Reading the interface between a nanobody and a DprA winged helix protein

The target is a DprA winged helix domain-containing protein from the Terrabacteria group, possibly a single domain of it: MKLPNKVITYKESLLAKFPIVLAILKDQEIAVDLLYKKMKSKVDDIGEFMEIMDCLYALGKIELDVKKGVIRYVA

The binder starts as this nanobody: QWQLVESGGGLVQAGGSLRLSCTASGFTFSSYSFGWYRQTAGNEREWVAFIFRGVVAIYADSVKGRFTISRDNAKNTVYLQMNSLKPEDTAVYYCAAKRTGYHGTSWGQGTPVTVSS

The site spans target helices bearing Val32, Tyr36, Ile46, Met50, Glu51 and Asp54, plus strands and a loop from Leu64 to Ile71. The nanobody's CDR2 covers the hydrophobic part, while CDR3 lies by the two acidic residues. Numbering is sequential along each chain and follows no antibody scheme. All structures and outcomes here are computed by a model, and none is measured. Each variant carries swaps in the binder and is compared with the baseline, the best design so far.

We begin with Arg53 to Tyr, Tyr102 to Arg and His103 to Phe. Arg53 forms a salt bridge with target Asp54 and rests on target Tyr57, Tyr102 grazes target Glu51, and His103 touches target Tyr10. The swaps are predicted to diminish binding. The model cannot place this binder reliably, perhaps because the salt bridge is gone.

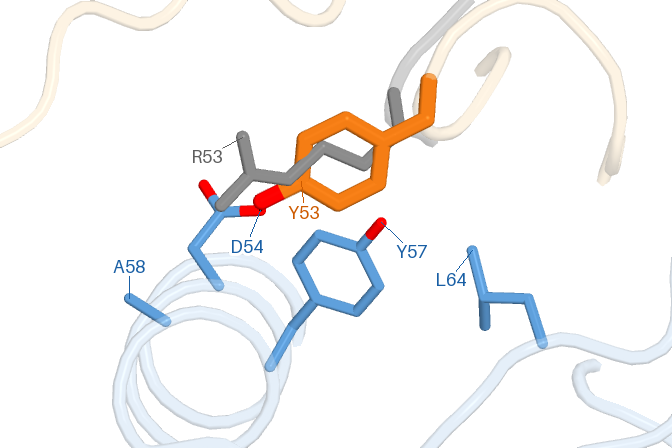
Arg53 to Tyr, with the old side chain gray, the new one orange, and target Asp54, Tyr57 and Leu64 blue. Only one of the repeated predictions is pictured each time, with dashes for its possible hydrogen bonds; the discussion ignores those that don't recur across predictions.

Next come Ser33 to Asp, Ala57 to Thr and Thr100 to Ala. Ser33 hydrogen-bonds to target Asp54, which Thr100 also touches, while Ala57 has no steady partner. Predicted binding is about unchanged, so the baseline stays. Binder Asp33 sits near target Asp54, yet the like charges bring no evident net cost.

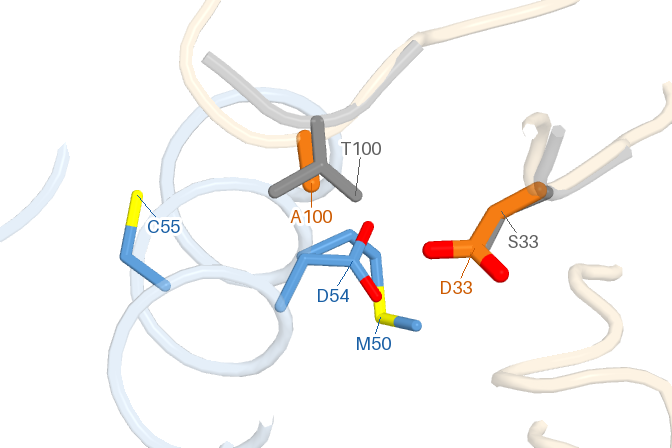
Thr100 to Ala and Ser33 to Asp near target Met50 and Asp54.

Another variant combines Val56 to Leu, Thr100 to Ser and Tyr102 to Phe. Val56 lies against target Val32 and Leu64. By the model, binding is about as likely as before. Leucine also reaches target Gly69 and Ile71, but the two CDR3 positions lose their contacts, possibly cancelling a gain.

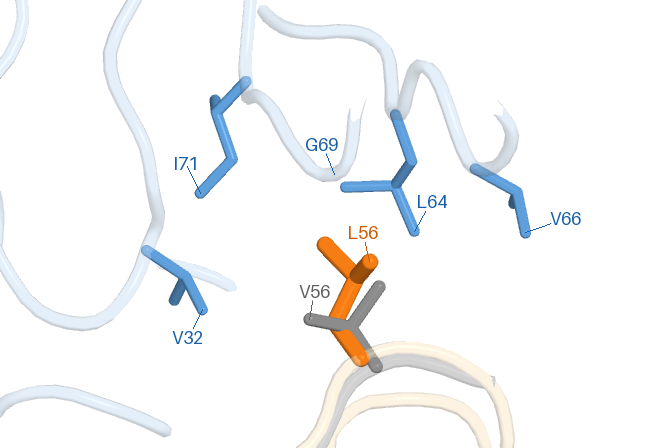
Val56 to Leu among target Val32, Leu64, Gly69 and Ile71.

Thr100 to Lys and Gly101 to Tyr replace the threonine on target Asp54 and a glycine skimming target Lys11 and Glu51. Predicted binding holds level, and the baseline remains the starting design. Tyr101 makes a backbone hydrogen bond to target Glu51 and touches target Asp54, Cys55 and Ala58, so added contact need not help.

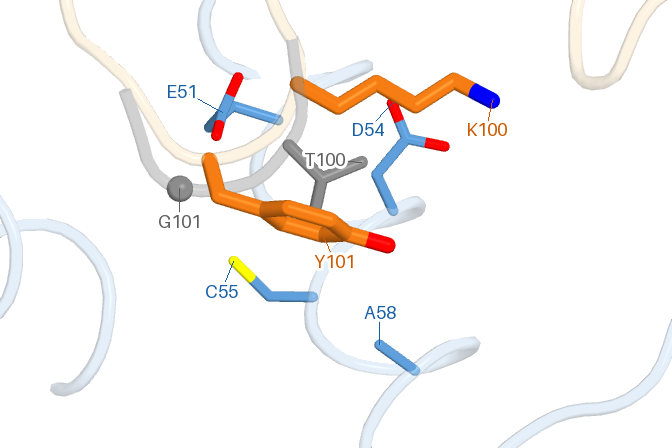
Gly101 to Tyr and Thr100 to Lys beside target Glu51, Asp54 and Cys55.

Ser33 to Asp with Arg53 to Tyr changes both polar partners of target Asp54. This variant is less likely to bind, by the model, and its placement is uncertain. Plausibly, it adds negative charge while removing the arginine that could balance it.

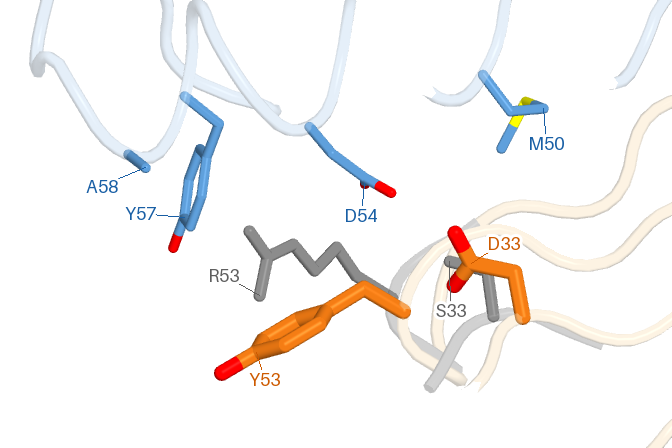
Arg53 to Tyr and Ser33 to Asp around target Asp54 and Tyr57.

Now Ser33 to Asp is paired with Lys98 to Arg, where the lysine touches target Gly47 and Glu51. The pair is predicted to boost binding and becomes the baseline. Arg98 forms a salt bridge with target Glu51 and hydrogen-bonds to the backbone of target Gly47, while binder Asp33 meets target Met50. Arginine's broad guanidinium group may suit this double role, though neither swap is isolated.

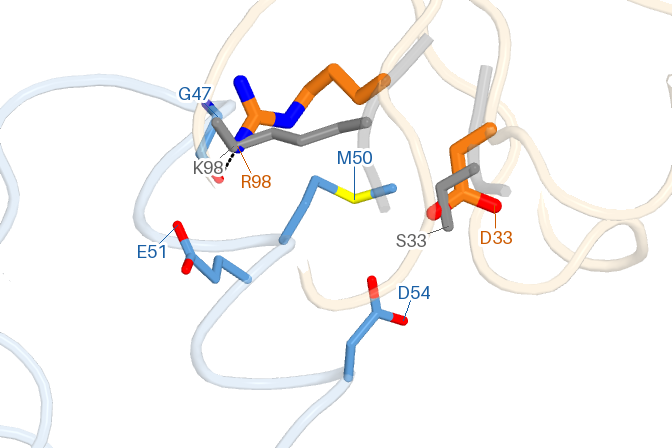
Lys98 to Arg and Ser33 to Asp with target Gly47, Met50 and Glu51.

Asp33 to Phe and Gly54 to Gln alter the acid beside target Met50 and Asp54, and a glycine without steady contacts. The model favors binding more, and both swaps carry forward. Phe33 covers target Met50 and Glu51, while Gln54 finds no stable partner. Several hydrogen bonds shift elsewhere, leaving the cause unclear.

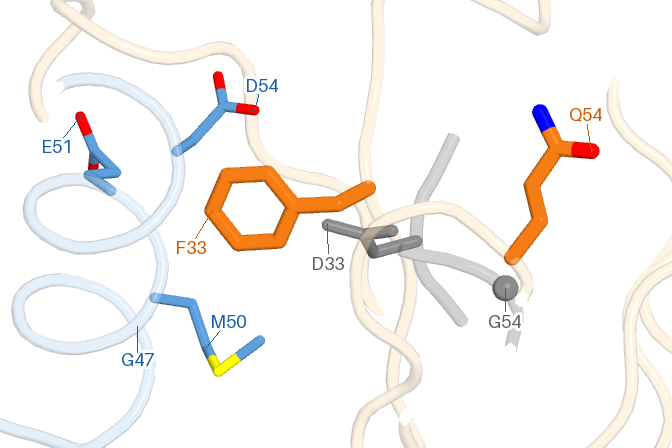
Asp33 to Phe and Gly54 to Gln, with target Met50, Glu51 and Asp54.

Consider Arg53 to Tyr with Val56 to Gln. The arginine pairs with target Asp54, and the valine sits on target Val32 and Leu64. Predicted binding falls sharply, and no dependable arrangement emerges. Losing the salt bridge and putting a polar amide on a hydrophobic patch could both contribute.

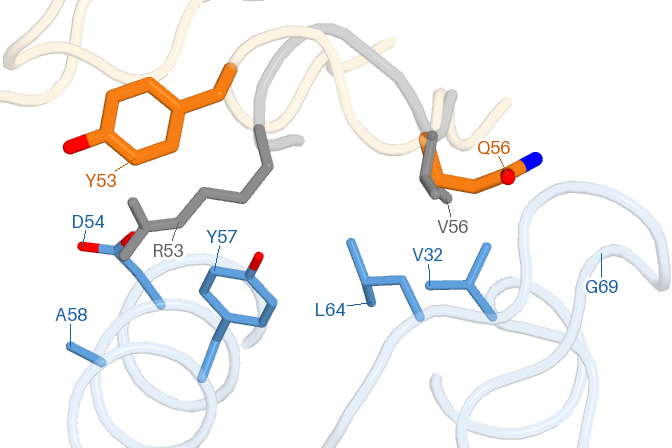
Arg53 to Tyr and Val56 to Gln, laid onto the earlier design's pose, near target Val32, Asp54 and Leu64.

Ile58 to Met comes with Gly101 to Arg. Ile58 contacts target Val32, Asp33, Tyr36 and Ile46, and Gly101 has a backbone hydrogen bond to target Glu51. The variant is far less likely to bind, by the model. Methionine extends to target Phe49 and Met50, while Arg101 loses the bond and only brushes target Lys11. Either change could be responsible.

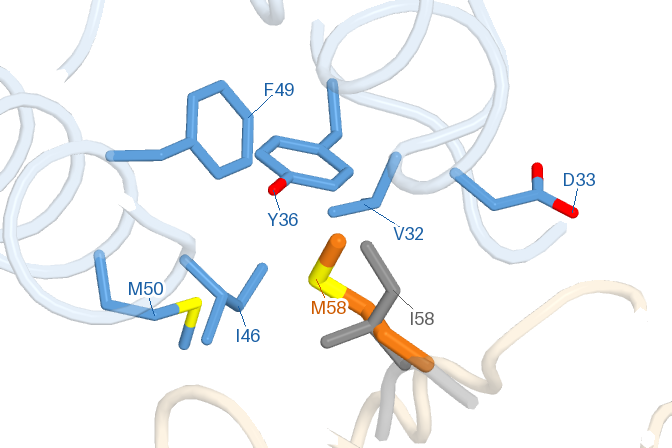
Ile58 to Met among target Val32, Tyr36, Ile46 and Phe49.

Val55 to Gly, Val56 to Leu and Thr100 to Pro follow. Val55 touches target Val66, Val56 touches target Val32 and Leu64, and Thr100 hydrogen-bonds to target Asp54. Together they are predicted to boost binding, giving a new baseline. Leu56 contacts target Val32, Val66 and Gly69, and binder Gln54 settles against target Tyr57 and Leu64. Gly55 and Pro100 make little contact, so any contribution may come through loop shape.

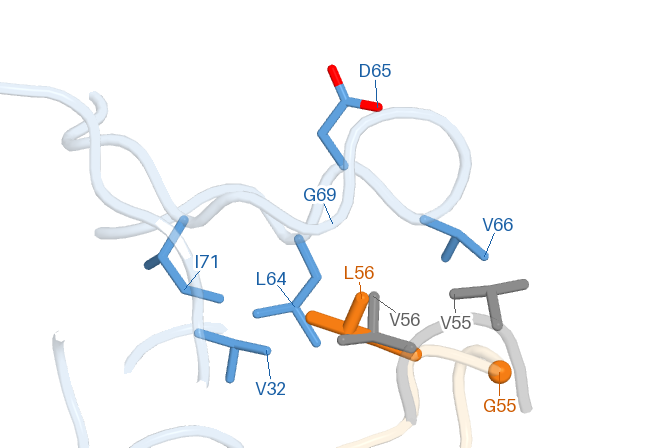
Val56 to Leu and Val55 to Gly beside target Val32, Val66 and Gly69.

Leu56 to Phe alone enlarges the residue on target Val32, Val66 and Gly69. It is predicted to diminish binding. The ring adds target Leu64 and Asp65, but binder Gln54 loses its hold on that leucine, suggesting crowding.

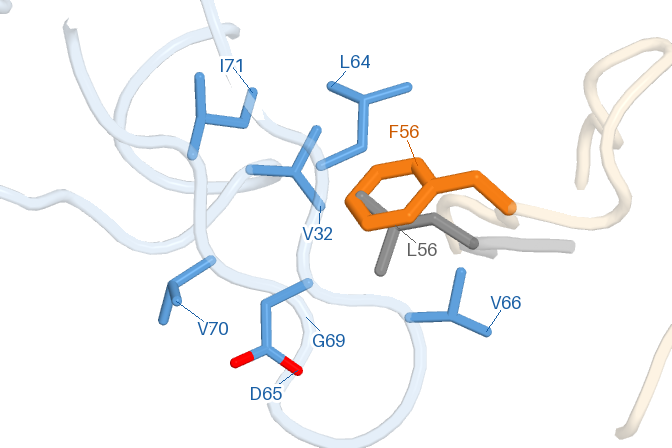
Leu56 to Phe against target Val32, Leu64, Asp65 and Val66.

Take Arg98 to Thr with Gly101 to Arg. Arg98 currently engages target Tyr10, Asp45 and Gly47, and Gly101 bonds to target Glu51. Predicted binding scarcely moves, and neither swap is kept. Thr98 has no steady contact, so arginine there seems dispensable in this combination. Arg101 preserves the backbone hydrogen bond this time.

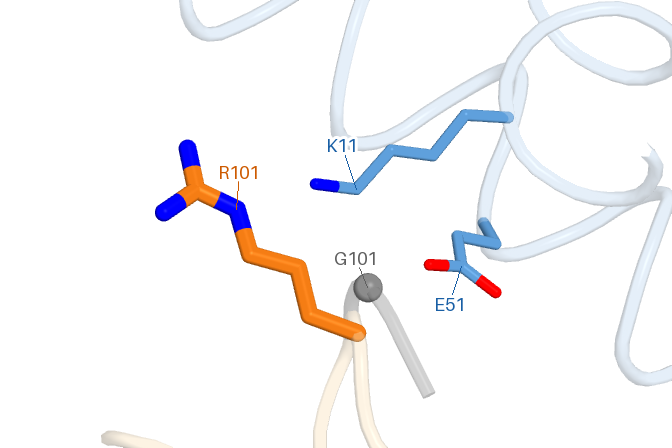
Gly101 to Arg near target Lys11 and Glu51.

Phe33 to Asp replaces a ring lying on target Met50, Glu51 and Asp54. This single swap is predicted to boost binding and joins the baseline. The aspartate still touches target Met50, and binder Arg98 regains its bond to the backbone of target Gly47. Aspartate may help position nearby arginines, outweighing repulsion from target Asp54, but its direct contacts do not explain the gain.

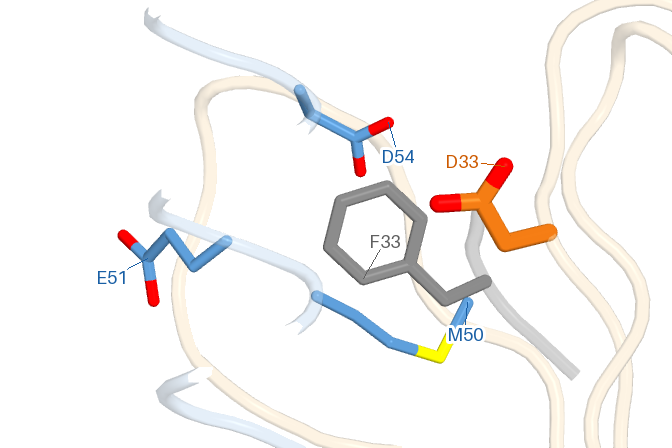
Phe33 to Asp by target Met50, Glu51 and Asp54.

Asp33 to Lys and Gln54 to Leu change the acid near target Asp54 and the amide on target Tyr57 and Leu64. By the model, binding becomes much less likely. Lys33 does form a salt bridge with target Asp54, but binder Arg98 loses its backbone bond and Leu54 misses target Leu64. Those losses may outweigh the attractive charge pair.

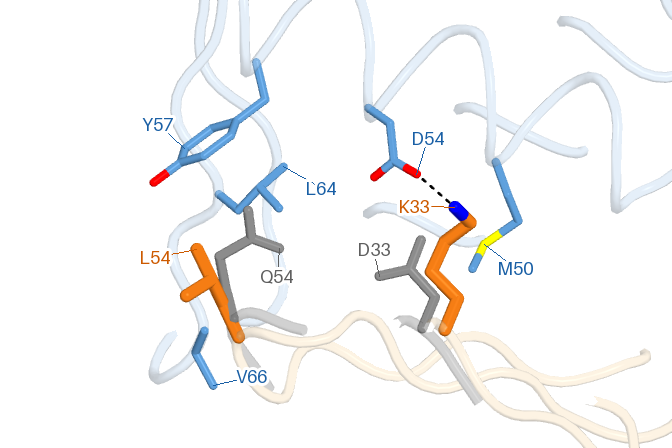
Asp33 to Lys and Gln54 to Leu with target Asp54, Tyr57 and Leu64.

Gln54 to Trp and Leu56 to Phe alter two residues that both contact target Leu64. They are predicted to diminish binding greatly. Both rings reach target Ile71, while binder Phe52 loses target Leu64. The extra bulk may disturb how CDR2 sits.

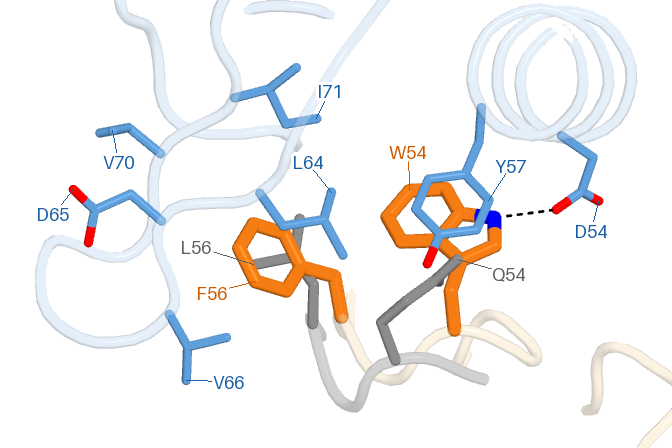
Leu56 to Phe and Gln54 to Trp near target Tyr57, Leu64 and Ile71.

Asp33 to Leu accompanies Phe52 to Tyr. Both old residues touch target Met50, and Phe52 also meets target Met53, Asp54 and Leu64. Predicted binding drops steeply. Leu33 spreads onto target Glu51 and Asp54, Tyr52 loses the latter, and binder Arg98 again loses its backbone bond. Removing the aspartate or burying a hydroxyl could each be costly.

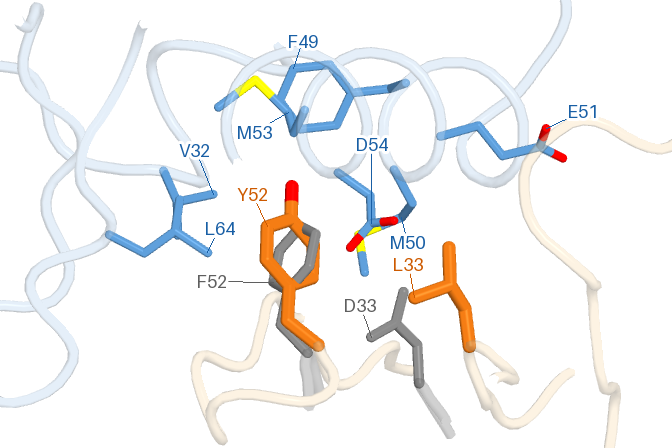
Phe52 to Tyr and Asp33 to Leu around target Met50, Met53 and Asp54.

Ile58 to Tyr, Pro100 to His and His103 to Asn change residues resting, respectively, on the patch around target Tyr36, on target Asp54 and on target Tyr10. The variant is far less likely to bind, by the model, and cannot be placed with confidence. Tyrosine may be too large, though no reliable contacts confirm this.

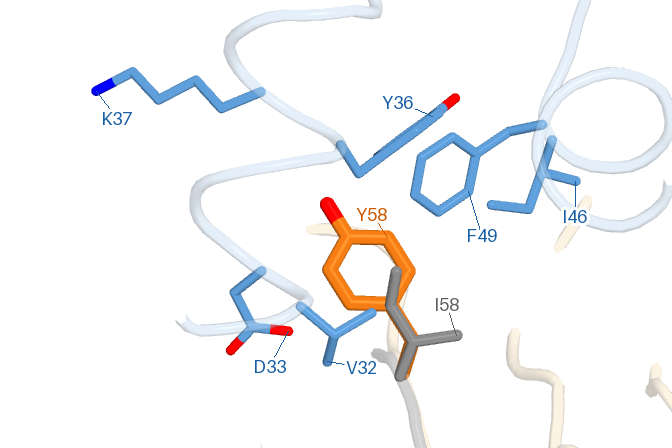
Ile58 to Tyr beside target Val32, Tyr36 and Ile46.

In Phe34 to Met, His103 to Arg and Gly104 to Asp, only the histidine starts with a steady partner, target Tyr10. Predicted binding stays about the same, and the baseline stands. Arg103 keeps that contact and the other two remain off the interface, which probably explains the tolerance.

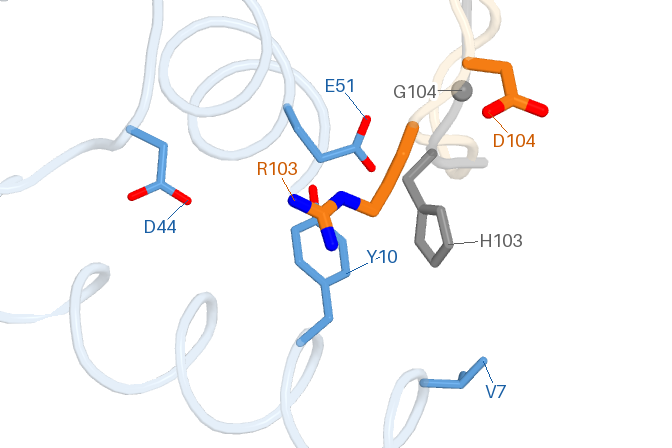
His103 to Arg and Gly104 to Asp, with target Tyr10 and Glu51.

The best design overall carries Ser33 to Asp, Gly54 to Gln, Val55 to Gly, Val56 to Leu, Lys98 to Arg and Thr100 to Pro. Its interface is confidently modelled, and it is predicted to be far more likely to bind than the start.

Its sequence is: QWQLVESGGGLVQAGGSLRLSCTASGFTFSSYDFGWYRQTAGNEREWVAFIFRQGLAIYADSVKGRFTISRDNAKNTVYLQMNSLKPEDTAVYYCAARRPGYHGTSWGQGTPVTVSS

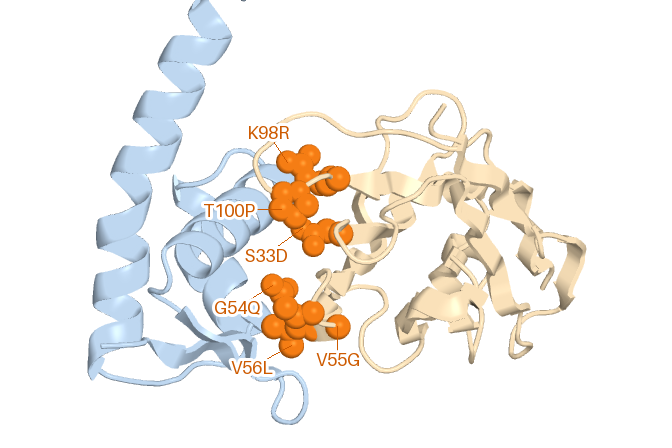
The final complex, with the target pale blue, the binder pale orange and side chains that differ from the start as orange spheres.

For this target, the predictions favor a binder with a closely fitted hydrophobic center. Trp47, Phe50, Phe52 and Ile58 cover the target surface around Tyr36, Ile46 and Met50, while the medium-sized Gln54 and Leu56, with glycine between them, meet target Leu64. Around this center, binder Arg53 pairs with target Asp54, binder Asp61 with target Lys37, and binder Lys64 with target Asp33. Binder Arg98 pairs with target Glu51 but appears more replaceable, as does His103 on target Tyr10. Binder position 33 prefers aspartate to phenylalanine despite the neighboring acid.

The predictions argue against phenylalanine at binder position 56. With less certainty, because the swaps come in groups, they also disfavor tyrosine at 52 or 53, lysine or leucine at 33, leucine or tryptophan at 54, and methionine or tyrosine at 58. They favor side chains that fit with their neighbors over those that simply touch more of the target.